# Editing a nanobody against aminopyrimidine aminohydrolase

The starting design was a nanobody seated on a largely helical patch of aminopyrimidine aminohydrolase from Paenibacillaceae. All outcomes here are predictions drawn from modeled target–binder complexes, and nothing was measured.

Target sequence: MTKFTDRLHEAAYTIWQASHKHPFLTELRDGTLAAERFAFYMKQDYTYLKEYAKVFAYGSIKARDLTTMGMFAKLLDSTLNMEMELHRQYAERLGIPRQELEETKPAPVTSAYTSYLLTAASAGSLAELTAALLPCTWSYCEIGAAMAAYPGARSHPFYGEWVEMYASAEFAQLNEWCMELMNRLAEGLPEGELAVLTERFVTASRFEYLFWEMAYRMEEWPV

Starting nanobody: QVQLQESGGGLVQAGGSLRLSCAASGSSSSFAIMDWDRQAPGKQRELVATIYVLGRTKYADSVKGRFTISRDNAKNTVYLQMNSLKPEDTAVYYCNAETMRVRGPPENYWGQGTQVTVSS

Modelled complex:
């Protein structure tokens, strides 16, 4: 049987291929990414993750059973204390003061993406919330796995820790749970509702691509 | 594999200037942190200056305003411009490079040192 997540992956296929080939990621993989571009990315991603964690809080509120509620709490905790800890460590190694990291203002793409996610999370069903959040966890898992297979990327003295985080079994387990939840929530839904979920997933996938573009160009507010 | 080579030391009169260089070889990537330390005879080694890959710097109080650390990431080279030198700056100066590794044991590499002697 075709899982709904298979349909979602197919719907975003071209977008995800563009992300995999983005120069930010290929240069990170090769170890040639300029530290300034990575620093900009780290600061914006840190700011993004503060808001992304709130999506998991909404997931806990909207959960209809204690197991689902508890897993959203684990996702929130993992974001704040595992993933964002990596960002804090990278900032330290780059010489970015902790206050500067904490006070980073969202760039236009970061602001738009987090607003999109929080609107879907606050106003939408649990299924819509899950469809919107899924490209972030799933595309990073796919990218991490691909990079881990590339010679030298995983062992790179600086960028290798980024690859290791997103190729890790721990990150993959969290993503697998999100995919399983998406398939459960989609079960029995009419095609009209599945189309809405697909649109959420595709739009979030576009924001993932724009995030790489923003990071590579170090795009701030023009005014 | 990674090797650090200091240069630029020597004898100089008080009030003079020297520029130290330290080139790293055997690494394909930039280092997160590069430092200059010094050790005077009979004294403990002290950290003199630090520079991060993005250019943020820190200085020991004893050299602040007189010494300037800089780096060229493309060449994996760190510099120490030492102005208004004093006899108490006389020491062997060592460079250190710390890898960008974020988790696990830090990897640090040290140079052999270069002698700086400031005469009165």
């Amino acid at each position: 049987m075709t899982k709904f997540t298979d349909r979602l992956h197919e719907a975003a296929y071209t977008i995800w291929q563009a992300s995999h080939k983005h120069p930010f990621l290929t240069e990170l993989r090769d170890g040639t990414l300029a530290a300034e571009r990575f620093a900009f990315y780290m600061k914006q991603d840190y700011t993004y993750l503060k808001e992304y964690a709130k999506v998991f809080a909404y997931g806990s509120i909207k959960a209809r059973d204690l197991t689902t509620m508890g897993m959203f709490a684990k996702l929130l905790d993992s974001t704040l204390n595992m993933e964002m800890e990596l960002h804090r460590q990278y900032a330290e190694r780059l010489g970015i003061p902790r206050q500067e990291l904490e006070e980073t203002k969202p760039a236009p793409v970061t602001s738009a993406y987090t607003s999109y996610l929080l609107t879907a999370a606050s106003a939408g069903s649990l299924a819509e919330l899950t469809a919107a959040l899924l490209p972030c966890t799933w595309s990073y898992c796919e990218i991490g796995a691909a990079m881990a297979a590339y010679p030298g990327a995983r062992s790179h003295p600086f960028y290798g820790e980024w690859v290791e985080m997103y190729a890790s079994a721990e990150f993959a387990q969290l993503n697998e749970w999100c995919m399983e939840l998406m398939n459960r929530l989609a079960e029995g839904l009419p095609e009209g509702e599945l189309a809405v979920l697909t649109e959420r997933f595709v739009t979030a996938s576009r924001f993932e691509y724009l995030f790489w573009e923003m990071a590579y160009r170090m795009e701030e507010w023009p005014v | 594999q990674v090797q650090l080579q200091e240069s630029g030391g020597g004898l100089v009169q008080a009030g003079g200037s020297l520029r130290l260089s330290c080139a790293a070889s055997g690494s394909s990537s930039s280092f997160a942190i590069m430092d200059w330390d010094r050790q005077a005879p009979g004294k403990q080694r002290e950290l003199v200056a630090t520079i991060y890959v993005l250019g943020r710097t820190k200085y020991a109080d004893s050299v602040k305003g007189r010494f300037t650390i800089s780096r060229d990431n493309a060449k994996n080279t760190v510099y120490l411009q030492m102005n208004s030198l004093k006899p108490e700056d006389t020491a062997v100066y060592y460079c250190n490079a710390e890898t960008m590794r974020v988790r696990g044991p830090p990897e640090n590499y040290w140079g052999q040192g270069t002698q700086v002697t400031v005469s009165s």

Residues are numbered sequentially along each chain, without an antibody numbering scheme. The binder's CDR2 loop laid Tyr52, Val53 and Leu54 around target Leu94. In CDR3, Glu98 formed a salt bridge with target Arg93, while Met100, Val102 and Arg103 covered the surface around target Phe158 and Glu161. CDR1 touched target Arg93 through Ala32.

1. The first step changed binder Leu54 to Tyr. The leucine had nestled among target Ala35, Glu36, Ala39, Leu94 and Ile96. When tyrosine was introduced, the predicted complex was far weaker, and the starting design remained the working design. No reliable placement emerged, so crowding by the larger ring is only a plausible explanation.

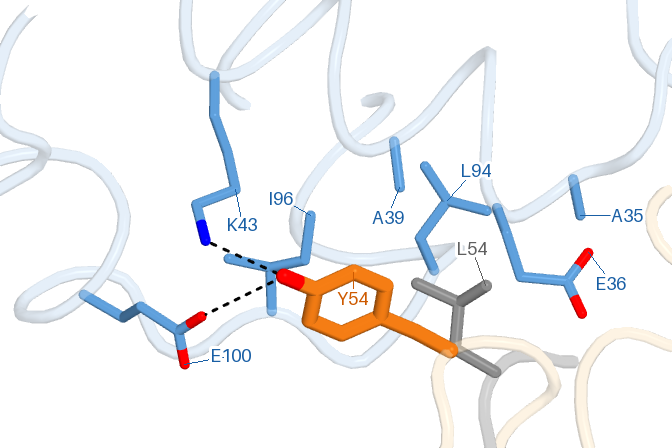
Leu54 to Tyr near target Ala35, Ala39 and Leu94, with the old side chain gray, the new one orange and target residues blue. The close-ups each come from a single predicted structure, whose polar contacts are dashed; the text follows the consensus of the predictions, so the two can differ.

2. This step changed binder Ser28 to Ile, at a CDR1 position without lasting target contact. Carrying it, the modeled complex appeared far more stable than the working design, and the edit was kept. Isoleucine made no consistent contact either, but binder Phe31 now met target His156, Phe158 and Tyr159, while some contacts elsewhere lapsed. The benefit was probably indirect, through repositioning of the loop.

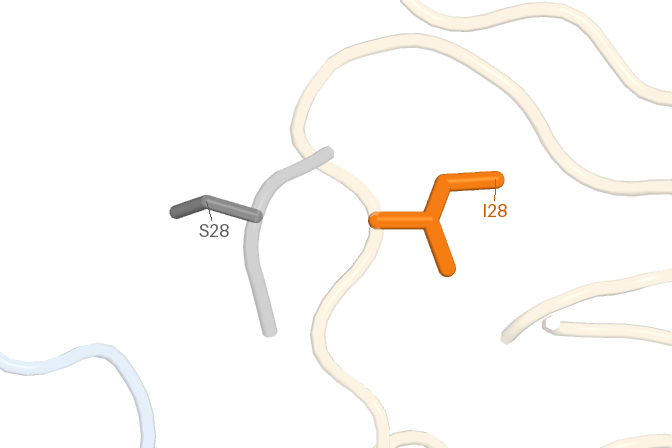
Ser28 to Ile, with the old binder laid onto the new pose and no target residue close enough to draw.

3. Binder Tyr52 to Trp came with Arg56 to Phe. The tyrosine had rested on target Leu94 and Gly95; the arginine had touched target Ile96 and paired with Glu100, close to the like-charged Lys43. Against the working design, predicted binding was far weaker, and both edits were dropped. Tryptophan kept the tyrosine's partners, and phenylalanine spread over target Gly95 through Pro97 and Glu100. The lost salt bridge or the added bulk could have been responsible.

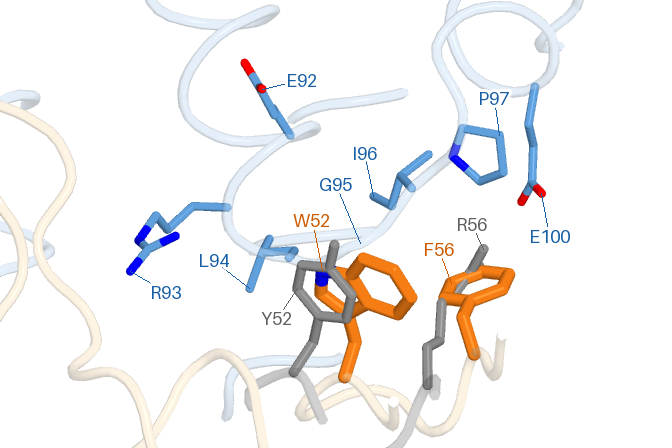
Tyr52 to Trp and Arg56 to Phe beside target Leu94, Gly95, Ile96, Pro97 and Glu100.

4. Binder Val53 to Ile enlarged a side chain lying against target Ala35. The prediction marked this as probably a worse binder, so valine stayed. Isoleucine still reached Ala35, but binder Phe31 lost its hold on the target's His156 to Tyr159 loop. Even one extra carbon may have shifted how the nanobody sat.

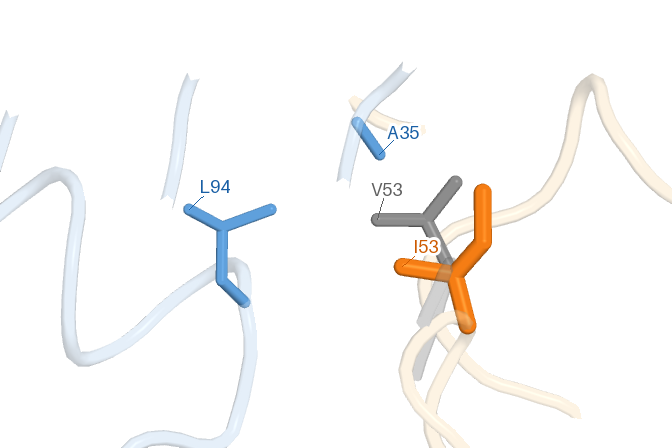
Val53 to Ile beside target Ala35 and Leu94.

5. Binder Ser30 to Leu was paired with Gly104 to Arg; neither original residue had consistently touched the target. Introducing them gave tighter predicted binding, and both entered the working design. Leucine took over from binder Phe31 against target Phe158. Arginine formed a salt bridge with target Glu164 and a backbone hydrogen bond to Glu161. Hydrophobic packing and charge pairing could each have helped, though this step could not separate them.

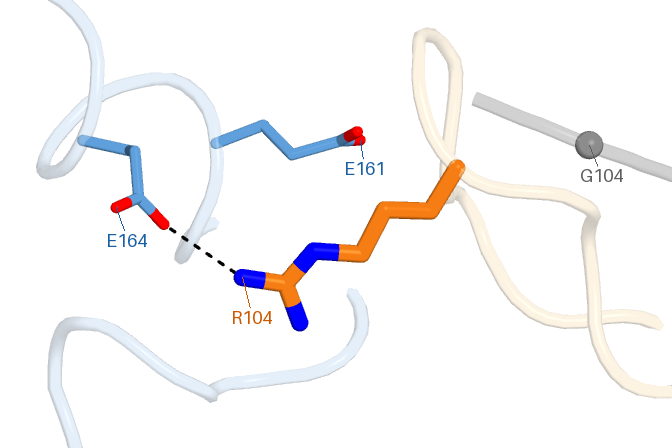
Gly104 to Arg near target Glu161 and Glu164, with the old binder laid onto the new pose.

6. Binder Leu30 to His and Arg104 to Glu altered the residues facing target Phe158 and the Glu161/Glu164 pair, respectively. With both introduced, the computed complex was far weaker, and neither was retained. Histidine found no stable partner, and glutamate only grazed Glu161. A negative charge beside target glutamates was probably unfavorable, although the lost leucine packing may also have mattered.

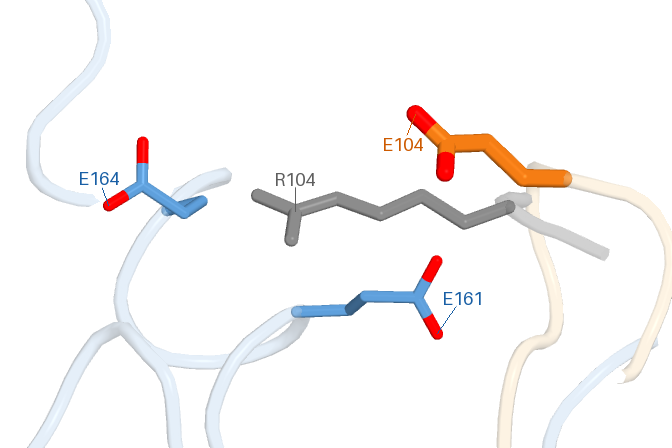
Arg104 to Glu near target Glu161 and Glu164.

7. Binder Tyr52 to Leu removed the ring lying across target Leu94 and Gly95. Carrying leucine, the modeled complex appeared far less stable than the working design, which stood unchanged. Leucine reached only Gly95, and binder Met100 also lost target Leu94. Tyrosine's particular shape seemed to support the surrounding packing.

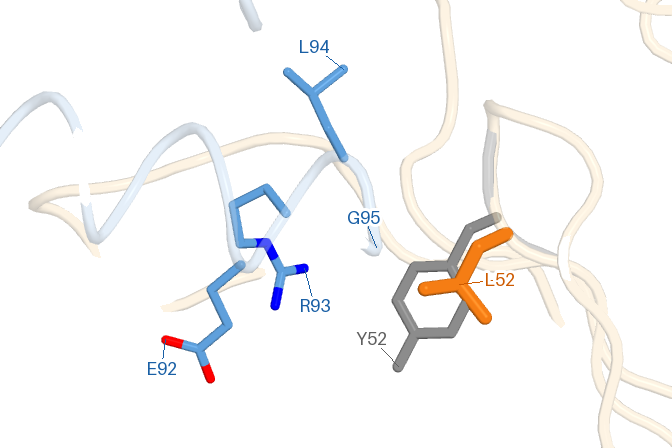
Tyr52 to Leu beside target Arg93, Leu94 and Gly95.

8. Binder Tyr52 to Phe accompanied Arg103 to Phe. Tyrosine had covered target Leu94 and Gly95, and arginine had made a backbone hydrogen bond to target Glu161. Compared with the working design, the pair was predicted to bind far more weakly and was discarded. Those contacts survived, and Phe103 added packing on target Leu86, but the binder lost contact with target Pro157. Either the missing hydroxyl or the missing positive charge might account for the decline.

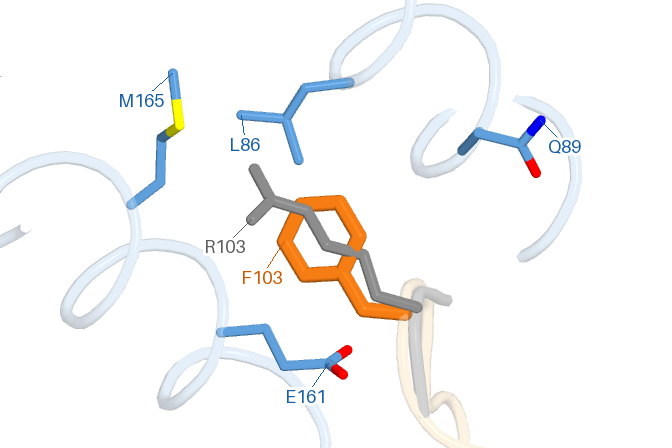
Arg103 to Phe among target Leu86, Gln89, Glu161 and Met165.

9. Binder Val53 to Asp placed a charge where valine now touched target Ala35, Leu94 and Phe158. The prediction indicated a much worse binder, and the edit was set aside. No dependable pose was found. Burying a carboxylate among nonpolar groups was probably costly; together with step 4, this suggested a site selective for both size and hydrophobicity.

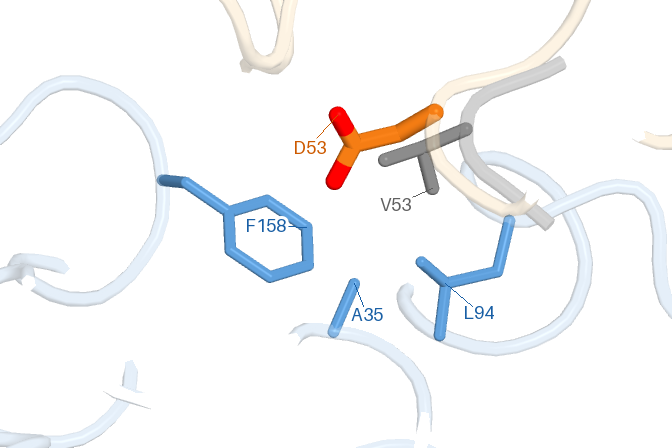
Val53 to Asp among target Ala35, Leu94 and Phe158.

10. Binder Leu30 to His, this time alone, replaced the side chain resting on target Phe158. Introducing it loosened predicted binding, so leucine stayed. Histidine only brushed target Gly31, His156 and Phe158, apparently too polar or differently shaped to pack as well. The loss was smaller than in step 6, suggesting that Arg104 to Glu had carried its own cost.

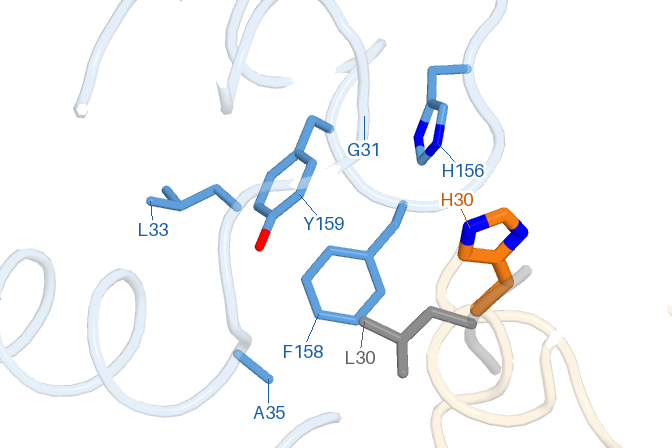
Leu30 to His near target Gly31, His156 and Phe158.

11. Binder Glu98 to Ser came with Val102 to Asn. Glutamate had paired with target Arg93; valine had contacted target Gln89, Tyr90 and Arg93, with a backbone hydrogen bond to Glu161. When these edits were introduced, the predicted complex was far weaker, and both were rejected. Serine lost touch with the target, while asparagine held Gln89 and Glu161 but lost Tyr90 and Arg93. The missing salt bridge, the reduced nonpolar packing, or both could explain this.

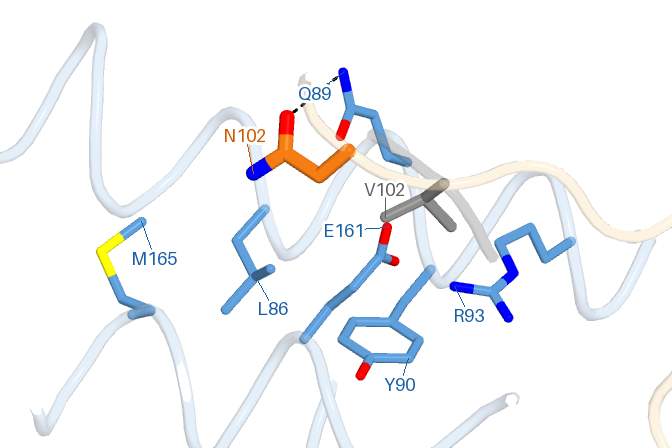
Val102 to Asn among target Gln89, Tyr90, Arg93 and Glu161.

12. Binder Arg101 to Gly removed the side chain from a residue hydrogen-bonded to target Arg93 and the backbone of Ser155. Carrying glycine, the modeled complex appeared more stable, and this became the working design. Glycine itself scarcely met the target, but binder Arg104 gained a hydrogen bond to the backbone of target Arg154 and packing against Glu161. Extra room or flexibility may have let CDR3 settle.

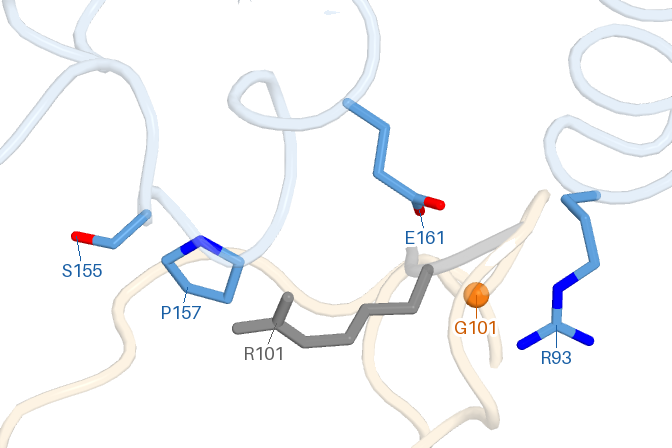
Arg101 to Gly near target Arg93, Ser155, Pro157 and Glu161.

13. Binder Phe31 to Val shrank a residue that by now only skimmed target Phe158. Relative to the working design, computed binding was far weaker, so phenylalanine stayed. Valine did pack against Phe158, but binder Leu30 lost that partner, and binder Tyr52 and Val53 lost target Leu94 and Ala35, respectively. The ring may have been propping up the loops.

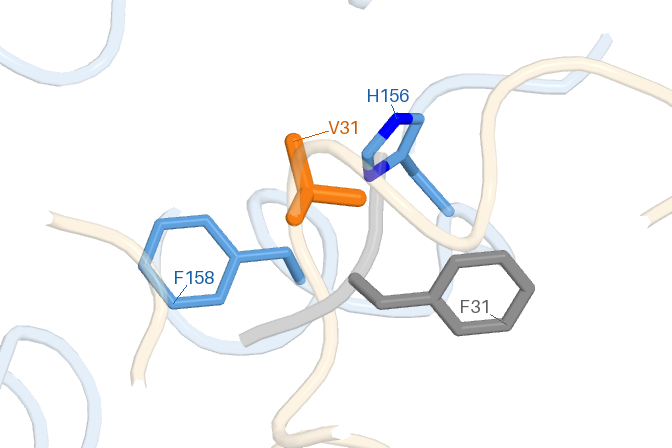
Phe31 to Val near target His156 and Phe158.

14. Binder Thr99 to Val exchanged a hydroxyl for a methyl group, in a residue making a backbone hydrogen bond to target Arg93. The prediction pointed to a much worse binder, and threonine was retained. Valine made only glancing contact with target Arg93 and Pro157, while binder Ile28 and Leu30 lost their packing. The hydroxyl may have helped shape CDR3, though the contacts did not show how.

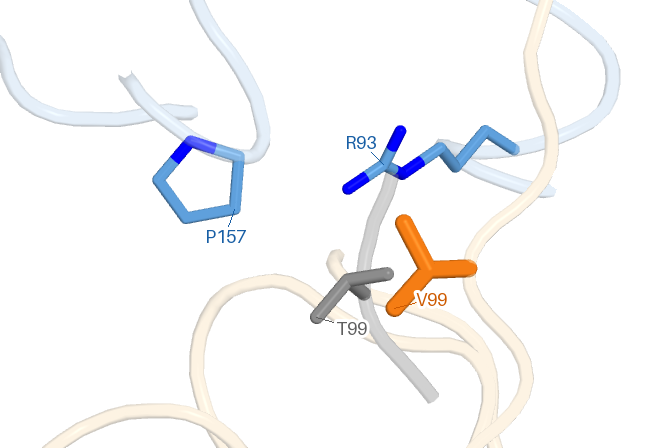
Thr99 to Val near target Arg93 and Pro157.

The best design overall came from step 12 and carried Ser28 to Ile, Ser30 to Leu, Arg101 to Gly and Gly104 to Arg. It was predicted to bind far better than the start, with a confidently modeled interface.

Final nanobody: QVQLQESGGGLVQAGGSLRLSCAASGSISLFAIMDWDRQAPGKQRELVATIYVLGRTKYADSVKGRFTISRDNAKNTVYLQMNSLKPEDTAVYYCNAETMGVRRPPENYWGQGTQVTVSS

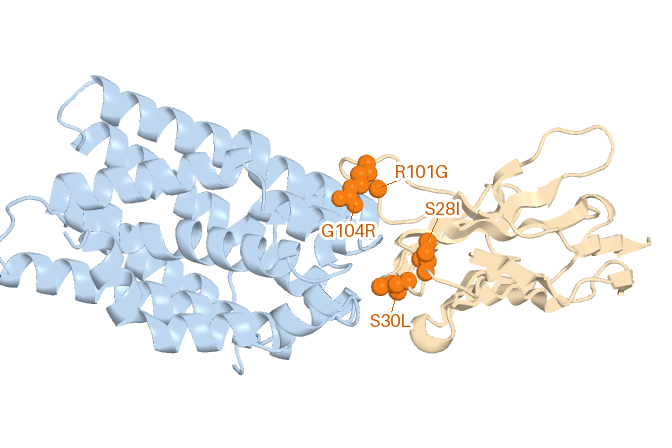
The whole final complex, with the target pale blue, the binder pale orange and side chains differing from the start as orange spheres.

For this target, the predictions favored closely fitted hydrophobic side chains: binder Ile28 and Leu30 against target Pro157 and Phe158, and binder Tyr52, Val53 and Leu54 around target Leu94. Binder Met100 bridged these areas but was never varied. In CDR3, they favored threonine at 99, glycine at 101 and a positive side chain at 104 facing target Glu164. Keeping binder Arg56, Glu98, Val102 and Arg103 also looked prudent, although each was changed only alongside another edit.

The predictions disfavored extra bulk at binder positions 53 and 54, polar replacements at 30 and 53, substitutes for Tyr52, and probably negative charge at 104. They also argued against trimming binder Phe31, which mattered despite making little direct contact.